Biochemist: The target is the flagellar export chaperone FliS from Aneurinibacillus: MTNLAAQQYKQNSVLTATPGEVTLQLYNGLVKFIKMAIASAEQGEIQAVNTNLIKSQDILRELLCTLNMEYPVAKDMAAMYEYMLERLIKANTTKEQAIMEEVLGYAEDFRNTWQQALKLMK

The starting antibody Fv, numbered sequentially along each chain, is: VH: QVQLVQSGAEVKKPGSSVKVSCKASGYTFTASTISWVRQAPGQGLEWIGGILPLSEITNYNAKFQGRVTITVDKSTTTAYMELSSLRSEDTAVYFCARLIYYDDNFAIDVWGQGTTVTVSS VL: DIQMTQSPSSLSASVGDRVTITCKASQSISDELAWYQQKPGKAPKFLIYAAGTLASGVPDRFSGSGSGTDFTLTISSLQPEDFATYFCQQTYDVPFTFGQGTKLEIK

Predicted complex (target, then binder):
């Protein structure tokens, strides 16, 4: 099964975007879907929690596939993405909002760091 | 609490180099850009360059390109700025500073105490 | 490079006065402008980001406004601790350039 959530965000950007901008769109999607899962959990909408956490996991799998392991930092990034994925699977099983908020923090940190990298690379 | 603590004052001769250190604590060092900014006596602030420690991507103000090198040591959470071929015009206070991203905007929220570099013959 | 021009370069004012400092960018920078306060012998202090959003702990007598190329910092009622030099900085594009500064002195 293709990663539909990641494809949707990549397609919205791919015609005019650099590879770095495509990655930023994946982080934006990751943050968005985790936030929607949290909002759904607060409203007791369990199927929506499920849907948004699965989309978040799909984005993390795409981010893993895009890493260039020739760079030393990619190993550390892969380890963190795998941890976040494990935590989102557990959050989807248990519906624990605290785990969703933990992973949201990491996702926002990655997005913010990536924005800084893009600013510096001009 | 976030702190940036810089190395001590330096007196240098023209033509030499200076390397200023900036020890960071109280936050995730790899996730925020460290900028270097200088201020000549009685003058304004001048952005020298910055480094994102996670990726070690750098950008230098063209004015300093070729004379400045900014590096990090992730294991000691320390940033360095080295300025070579010093001239008397390089006499200034040199600051390291943390660049952060809030609400789709950037700002420098924490500054080091400054390191005075004096270049004289 | 994006040039930032502040005016005035200096001004004198009394405690209780309302003060406005302007900052002009050589091209549009959207709202990506920060303001800093610096007292003699000290590092600059973060006041405002995104043109108008106050940093934590900054008194609400400080306000910022503007978008595009023209920006202002306003102090609605000067206090003794507000006499300092003020700098704007654009964070739109590298190099992240500063204005030349505005020195605010007691009258």
């Amino acid at each position: 099964m293709t990663n539909l959530a990641a494809q949707q965000y990549k397609q919205n950007s791919v015609l005019t975007a650099t590879p770095g901008e495509v990655t930023l769109q994946l982080y934006n999607g990751l943050v968005k879907f985790i936030k929607m899962a949290i909002a759904s959990a607060e409203q007791g909408e369990i199927q929506a929690v499920n849907t948004n956490l699965i989309k978040s996991q799909d984005i993390l799998r795409e981010l893993l596939c895009t890493l260039n392991m020739e760079y030393p930092v990619a190993k550390d990034m892969a380890a963190m993405y795998e941890y976040m994925l494990e935590r989102l699977i557990k959050a989807n099983t248990t519906k624990e909002q605290a785990i969703m908020e933990e992973v949201l923090g990491y996702a926002e940190d990655f997005r913010n760091t990536w924005q800084q990298a893009l600013k510096l690379m001009k | 609490q976030v702190q940036l603590v810089q190395s001590g004052a330096e007196v240098k001769k023209p033509g030499s180099s200076v390397k200023v250190s900036c020890k960071a604590s109280g936050y995730t060092f790899t996730a925020s850009t460290i900028s270097w900014v200088r201020q000549a006596p009685g003058q304004g602030l001048e952005w020298i360059g910055g480094i994102l420690p996670l990726s070690e991507i750098t950008n230098y103000n063209a004015k300093f390109q070729g004379r400045v090198t900014i590096t990090v040591d992730k294991s000691t959470t320390t940033a360095y700025m080295e300025l070579s071929s010093l001239r008397s015009e390089d006499t200034a206070v040199y600051f390291c500073a943390r660049l952060i991203y809030y609400d789709d905007n950037f700002a420098i929220d924490v500054w080091g105490q400054g390191t005075t570099v004096t270049v004289s013959s | 490079d994006i040039q930032m021009t502040q005016s005035p370069s200096s001004l004198s004012a009394s405690v209780g006065d309302r003060v406005t400092i302007t900052c002009k960018a050589s091209q549009s920078i959207s709202d990506e402008l920060a303001w800093y306060q610096q007292k003699p012998g000290k590092a600059p202090k973060f006041l405002i980001y995104a043109a108008g959003t106050l940093a934590s702990g900054v008194p609400d007598r400080f306000s910022g406004s503007g978008s595009g190329t023209d920006f202002t910092l306003t102090i609605s009622s000067l206090q003794p601790e507000d006499f300092a030099t003020y700098f704007c900085q654009q964070t739109y594009d590298v190099p992240f350039t500063f204005g030349q500064g505005t020195k605010l002195e007691i009258k």

Structural biologist: Every structure and binding change here comes from a computational assessment of predicted interfaces, not from measurement.

Biochemist: Heavy S32, in CDR-H1, only grazes target Q116. Is S32->G likely to hurt the interaction?

Structural biologist: Yes, predicted binding falls sharply. The mutant has no reliable pose, and so light a contact doesn't explain the loss. Glycine may loosen the loop, whose neighboring residues hydrogen-bond to the target.

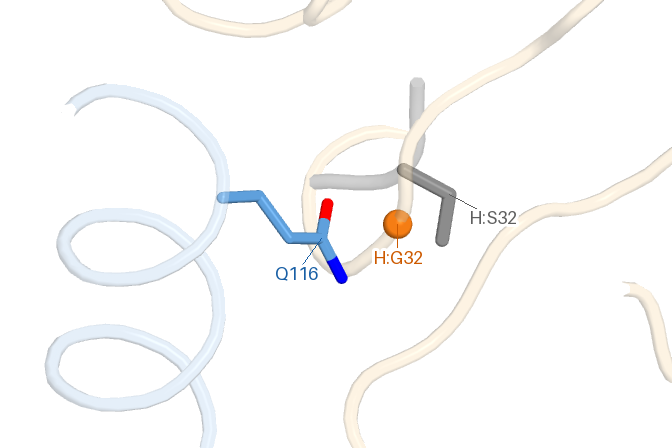
Heavy S32->G beside target Q116, with the old side chain gray, the new residue orange and the target blue. Dashes in these pictures mark polar contacts in a single prediction; a bond that most other predictions lack is treated as absent in the text.

Biochemist: Heavy I57, in CDR-H2, rests against target A117, L120 and M121. Briefly, how does I57->T change binding?

Structural biologist: It erodes predicted binding. The new contacts are uncertain, but the smaller, more polar threonine probably covers this hydrophobic patch less well.

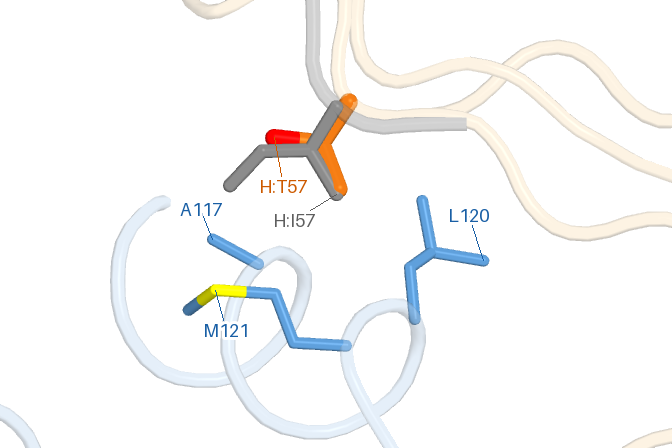
Heavy I57->T with target A117, L120 and M121.

Biochemist: In the same loop, heavy L54 lies against target V73 and T113. Does the L54->N mutant gain or lose affinity?

Structural biologist: It is predicted to lose affinity. It can't be placed with confidence, though I suspect the amide gives up contact with water without finding good hydrogen-bond partners where leucine sits.

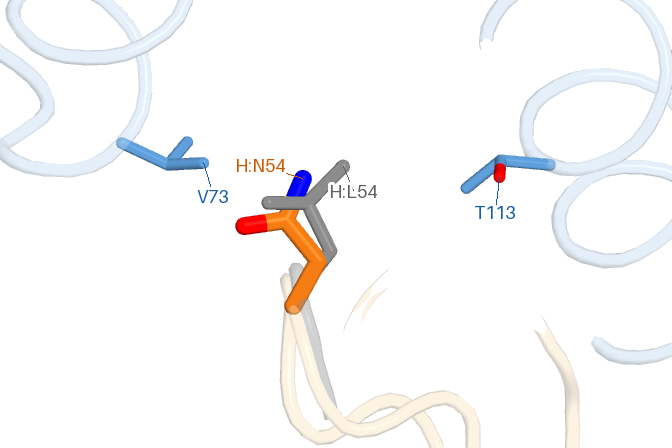
Heavy L54->N with target V73 and T113.

Biochemist: Heavy L99, in CDR-H3, just brushes target Q116. The L99->S mutant and the parent bind about equally: true or false?

Structural biologist: False; the mutant is predicted to bind worse. No dependable pose shows why. Leucine's bulk may support the antibody's own loops in a way serine cannot.

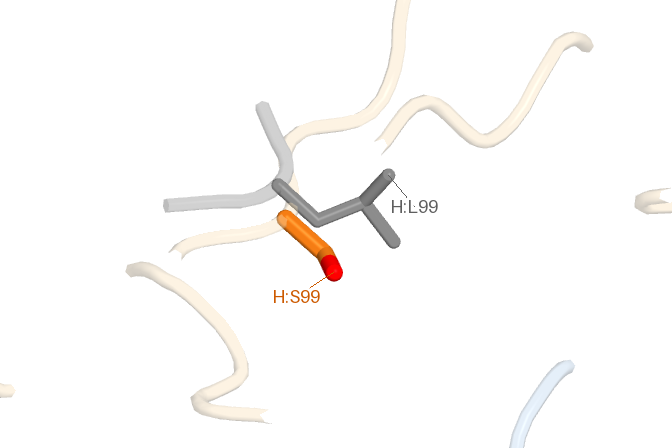
Heavy L99->S, with no target residue close enough to draw.

Biochemist: Light F96, in CDR-L3, leans on target K119. Would F96->Y hurt the interaction?

Structural biologist: Yes, the predicted loss is large, and the mutant's placement is uncertain. Tyrosine adds only a hydroxyl, so this spot may lack room for it or a partner to bond with it.

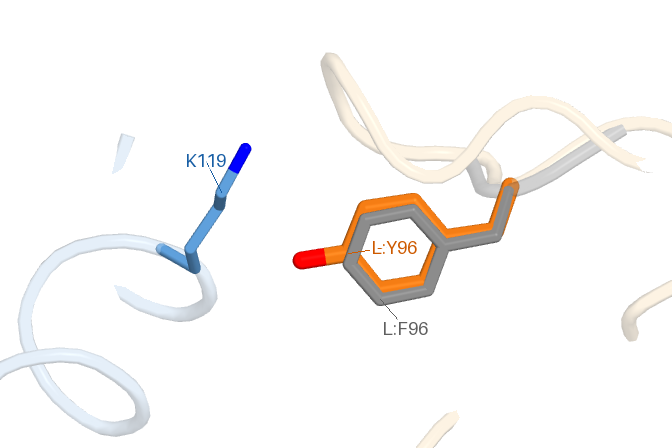
Light F96->Y, laid onto the parent's pose, with target K119.

Biochemist: Heavy Y101, in CDR-H3, packs against target N112 and Q115 and hydrogen-bonds to the latter. What does Y101->K do to binding?

Structural biologist: It weakens modelled binding. Lysine's contacts can't be assigned, but a flexible, charged chain is probably a poor replacement for a broad ring carrying a hydroxyl.

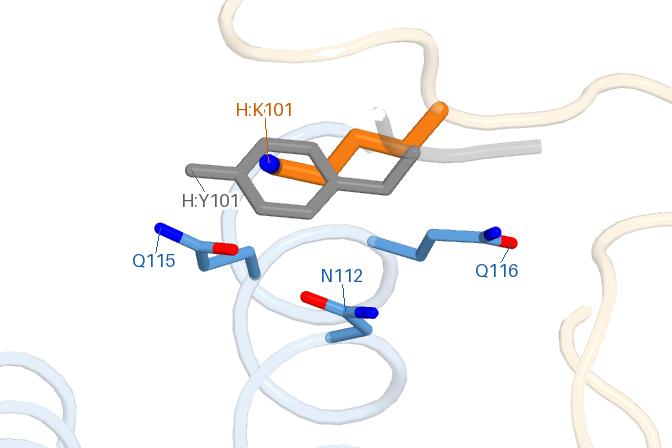
Heavy Y101->K with target N112, Q115 and Q116.

Biochemist: Heavy T33, in CDR-H1, hydrogen-bonds to target Q116 through both backbone and side chain, and touches target L120. Is T33->L likely to gain or lose affinity?

Structural biologist: The prediction is a loss, so the starting design remains the parent. There is no trustworthy pose, but leucine lacks the hydroxyl that bonds to Q116 and may also crowd the site.

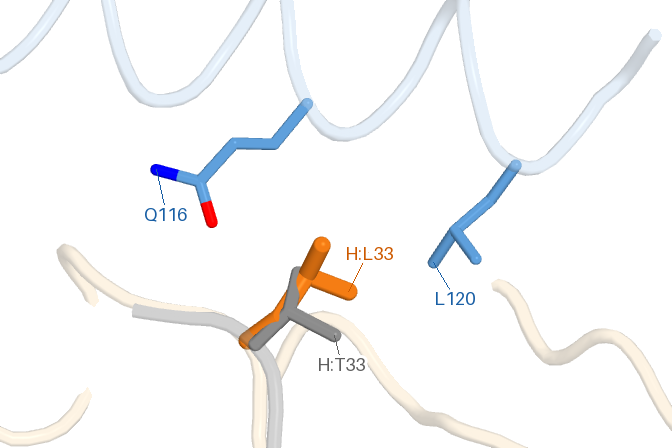
Heavy T33->L with target Q116 and L120.

Biochemist: Nearby, heavy A31 hydrogen-bonds through its backbone to target T113 and Q116. Suppose I claim that A31->F binds about as well as the parent. True or false?

Structural biologist: False; it is predicted to bind better and becomes the parent. Phenylalanine keeps those backbone bonds and reaches target D109, while light V94 loses contact with target K122. Extending beyond alanine may help, though that doesn't establish a need for a ring.

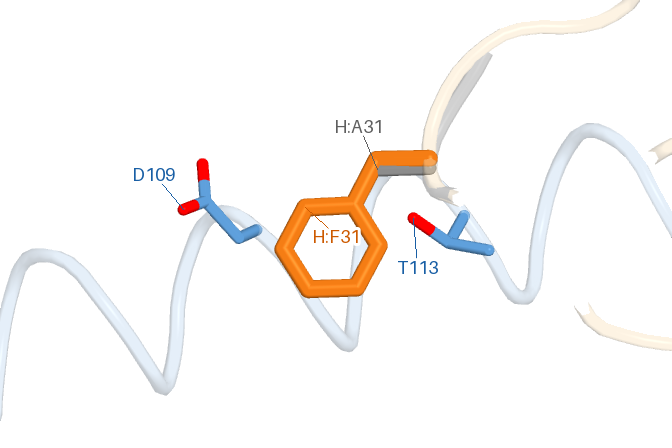
Heavy A31->F with target D109 and T113.

Biochemist: In this parent, light T91 in CDR-L3 makes only glancing contact with target K119. Is T91->V likely to do harm?

Structural biologist: No, predicted binding stays about the same, and threonine is kept. Valine's backbone hydrogen-bonds to K119, heavy L54 gains contact with target T113, and light V94 regains target K122. A backbone bond needs no side-chain hydroxyl, which may explain why the similarly shaped valine is tolerated.

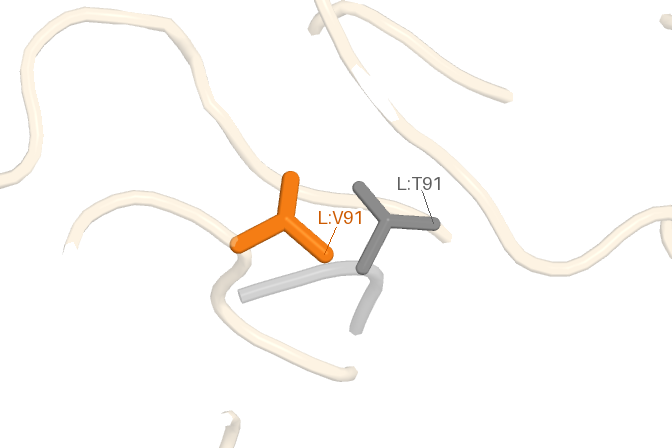
Light T91->V, with no target residue near enough to show.

Biochemist: Heavy S55, in CDR-H2, has no consistent contact with the target. How does S55->Y change binding?

Structural biologist: It boosts predicted binding and is carried forward. Tyrosine nestles against target L15, M77, T113, W114 and A117, while heavy F31 and L54 gain packing against T113. The large ring probably fills a mostly hydrophobic site that serine is too short to reach.

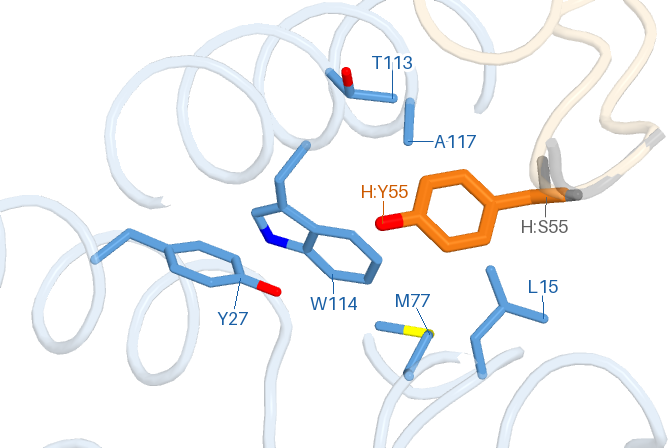
Heavy S55->Y with target L15, Y27, M77, T113, W114 and A117.

Biochemist: Heavy S32 still only skims target Q116. Should S32->T gain or lose affinity?

Structural biologist: Neither; computed affinity holds, and the parent stays. Threonine also hardly meets Q116. Heavy L54 gains target F110, heavy I57 loses target L120, and heavy Y101 trades its hydrogen bond to target Q115 for packing against Q116. These shifts may cancel, and threonine may preserve a loop shape that glycine doesn't.

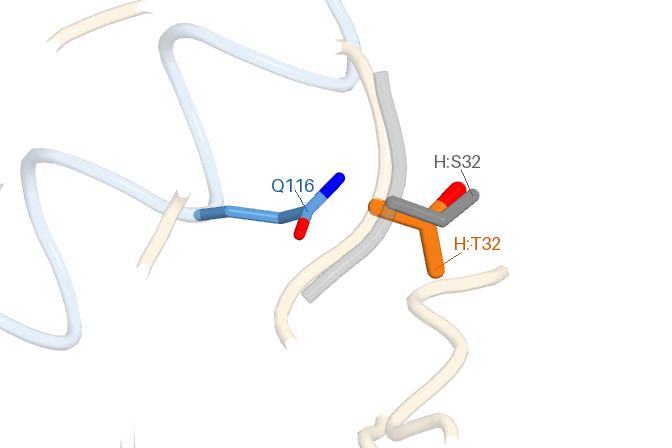
Heavy S32->T with target Q116.

Biochemist: Heavy F31 contacts target D109 and T113, with backbone bonds to T113 and Q116. The F31->N mutant roughly matches the parent: true or false?

Structural biologist: True, as predicted, and phenylalanine stays. Asparagine keeps only the backbone bond to Q116, while heavy T33 gains packing against target L120. The ring therefore looks dispensable in this parent, though the contacts don't fully explain why.

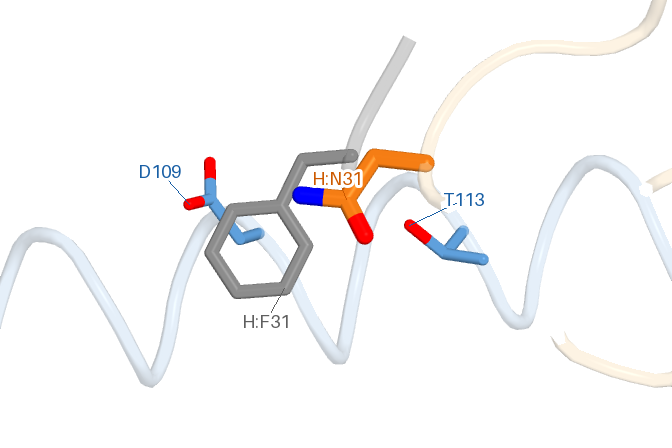
Heavy F31->N with target D109 and T113.

Biochemist: Heavy T30, in CDR-H1, scarcely reaches target T113. Does the substitution T30->L hurt the interaction?

Structural biologist: No, the modelled interaction is about as strong, and the parent is unchanged. Leucine is just as marginal a contact, although heavy L54 picks up target F110. This position is probably too peripheral for the extra bulk to matter.

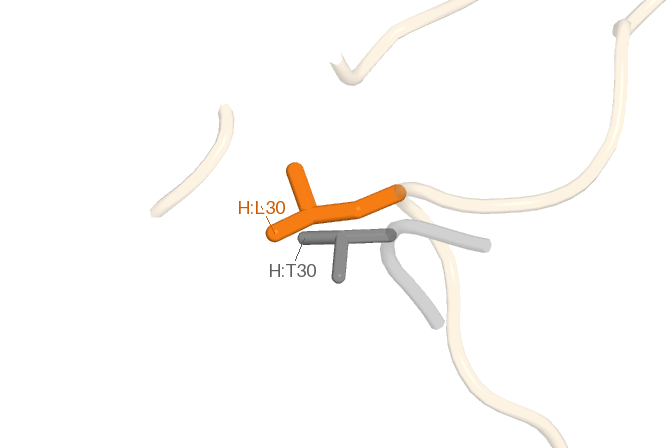
Heavy T30->L, with no target residue within drawing range.

Biochemist: Heavy N59, in CDR-H2, sits against target L120 and hydrogen-bonds to its backbone. What does N59->I do?

Structural biologist: It strengthens predicted binding and joins the parent. Isoleucine gives up that bond but packs against target Q8 and L120. Heavy F31 and L54 gain target F110, and heavy L52 gains L120 as heavy I57 loses it. The hydrogen bonds from heavy Y101 to target Q115 and from light T91 to target K119 also go. Better nonpolar packing plausibly outweighs those losses.

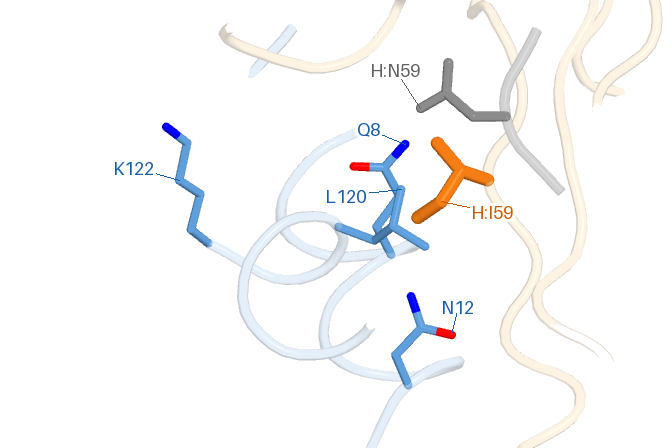
Heavy N59->I with target Q8, N12, L120 and K122.

Biochemist: Heavy Y55 lies among target L15, M77, T113, W114 and A117. Would you expect Y55->R to gain or lose affinity?

Structural biologist: It is predicted to lose a great deal, so tyrosine stays. Arginine packs only against target V73 and W114, while heavy L52 loses target L120 and heavy E56 loses V73. Length alone seems insufficient: this largely nonpolar site probably prefers a neutral ring to a charge.

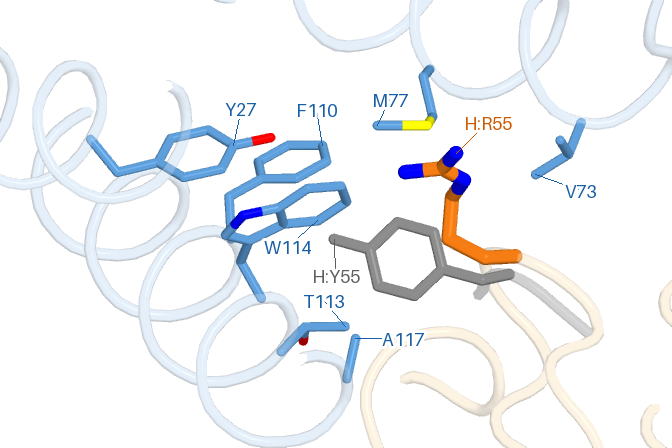
Heavy Y55->R with target Y27, V73, M77, F110, T113, W114 and A117.

Biochemist: Which design comes out best overall?

Structural biologist: The one carrying heavy A31->F, S55->Y and N59->I, which has a confidently modelled interface and is predicted to bind far better than the start: VH: QVQLVQSGAEVKKPGSSVKVSCKASGYTFTFSTISWVRQAPGQGLEWIGGILPLYEITIYNAKFQGRVTITVDKSTTTAYMELSSLRSEDTAVYFCARLIYYDDNFAIDVWGQGTTVTVSS VL: DIQMTQSPSSLSASVGDRVTITCKASQSISDELAWYQQKPGKAPKFLIYAAGTLASGVPDRFSGSGSGTDFTLTISSLQPEDFATYFCQQTYDVPFTFGQGTKLEIK

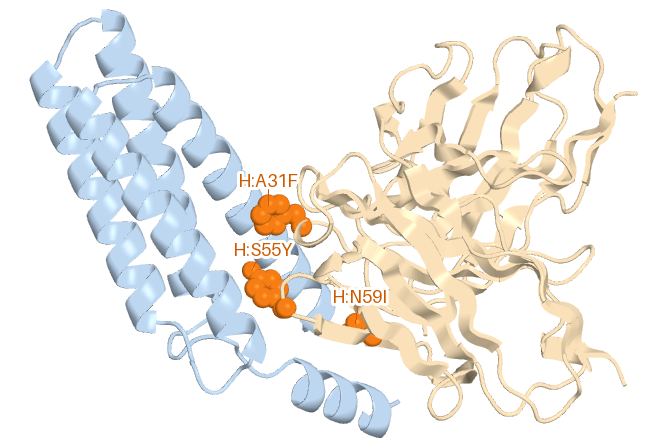
The whole final complex, with the target pale blue, the antibody pale orange and side chains that differ from the start as orange spheres.

Biochemist: So what does this target want from a binder?

Structural biologist: The predictions favor hydrophobic coverage of the helical surface from target F110 to M121 and its neighbors, chiefly by CDR-H2. That means tyrosine at heavy 55 and aliphatic side chains at heavy 54, 57 and 59, alongside heavy L52. They also favor a small hydrogen-bonding threonine at heavy 33 for target Q116, tyrosine at heavy 101 and phenylalanine at light 96. Heavy F106 adds packing and light E32 forms a salt bridge with target K119, though neither is varied here.

At heavy 31, phenylalanine beats alanine, but asparagine does about as well in a later parent. Heavy 30 tolerates leucine, heavy 32 threonine and light 91 valine.

The predictions argue against smaller polar residues at heavy 57 and 99, asparagine at heavy 54, leucine at heavy 33 and lysine at heavy 101. Above all, they disfavor glycine at heavy 32, an added hydroxyl at light 96 and arginine at heavy 55.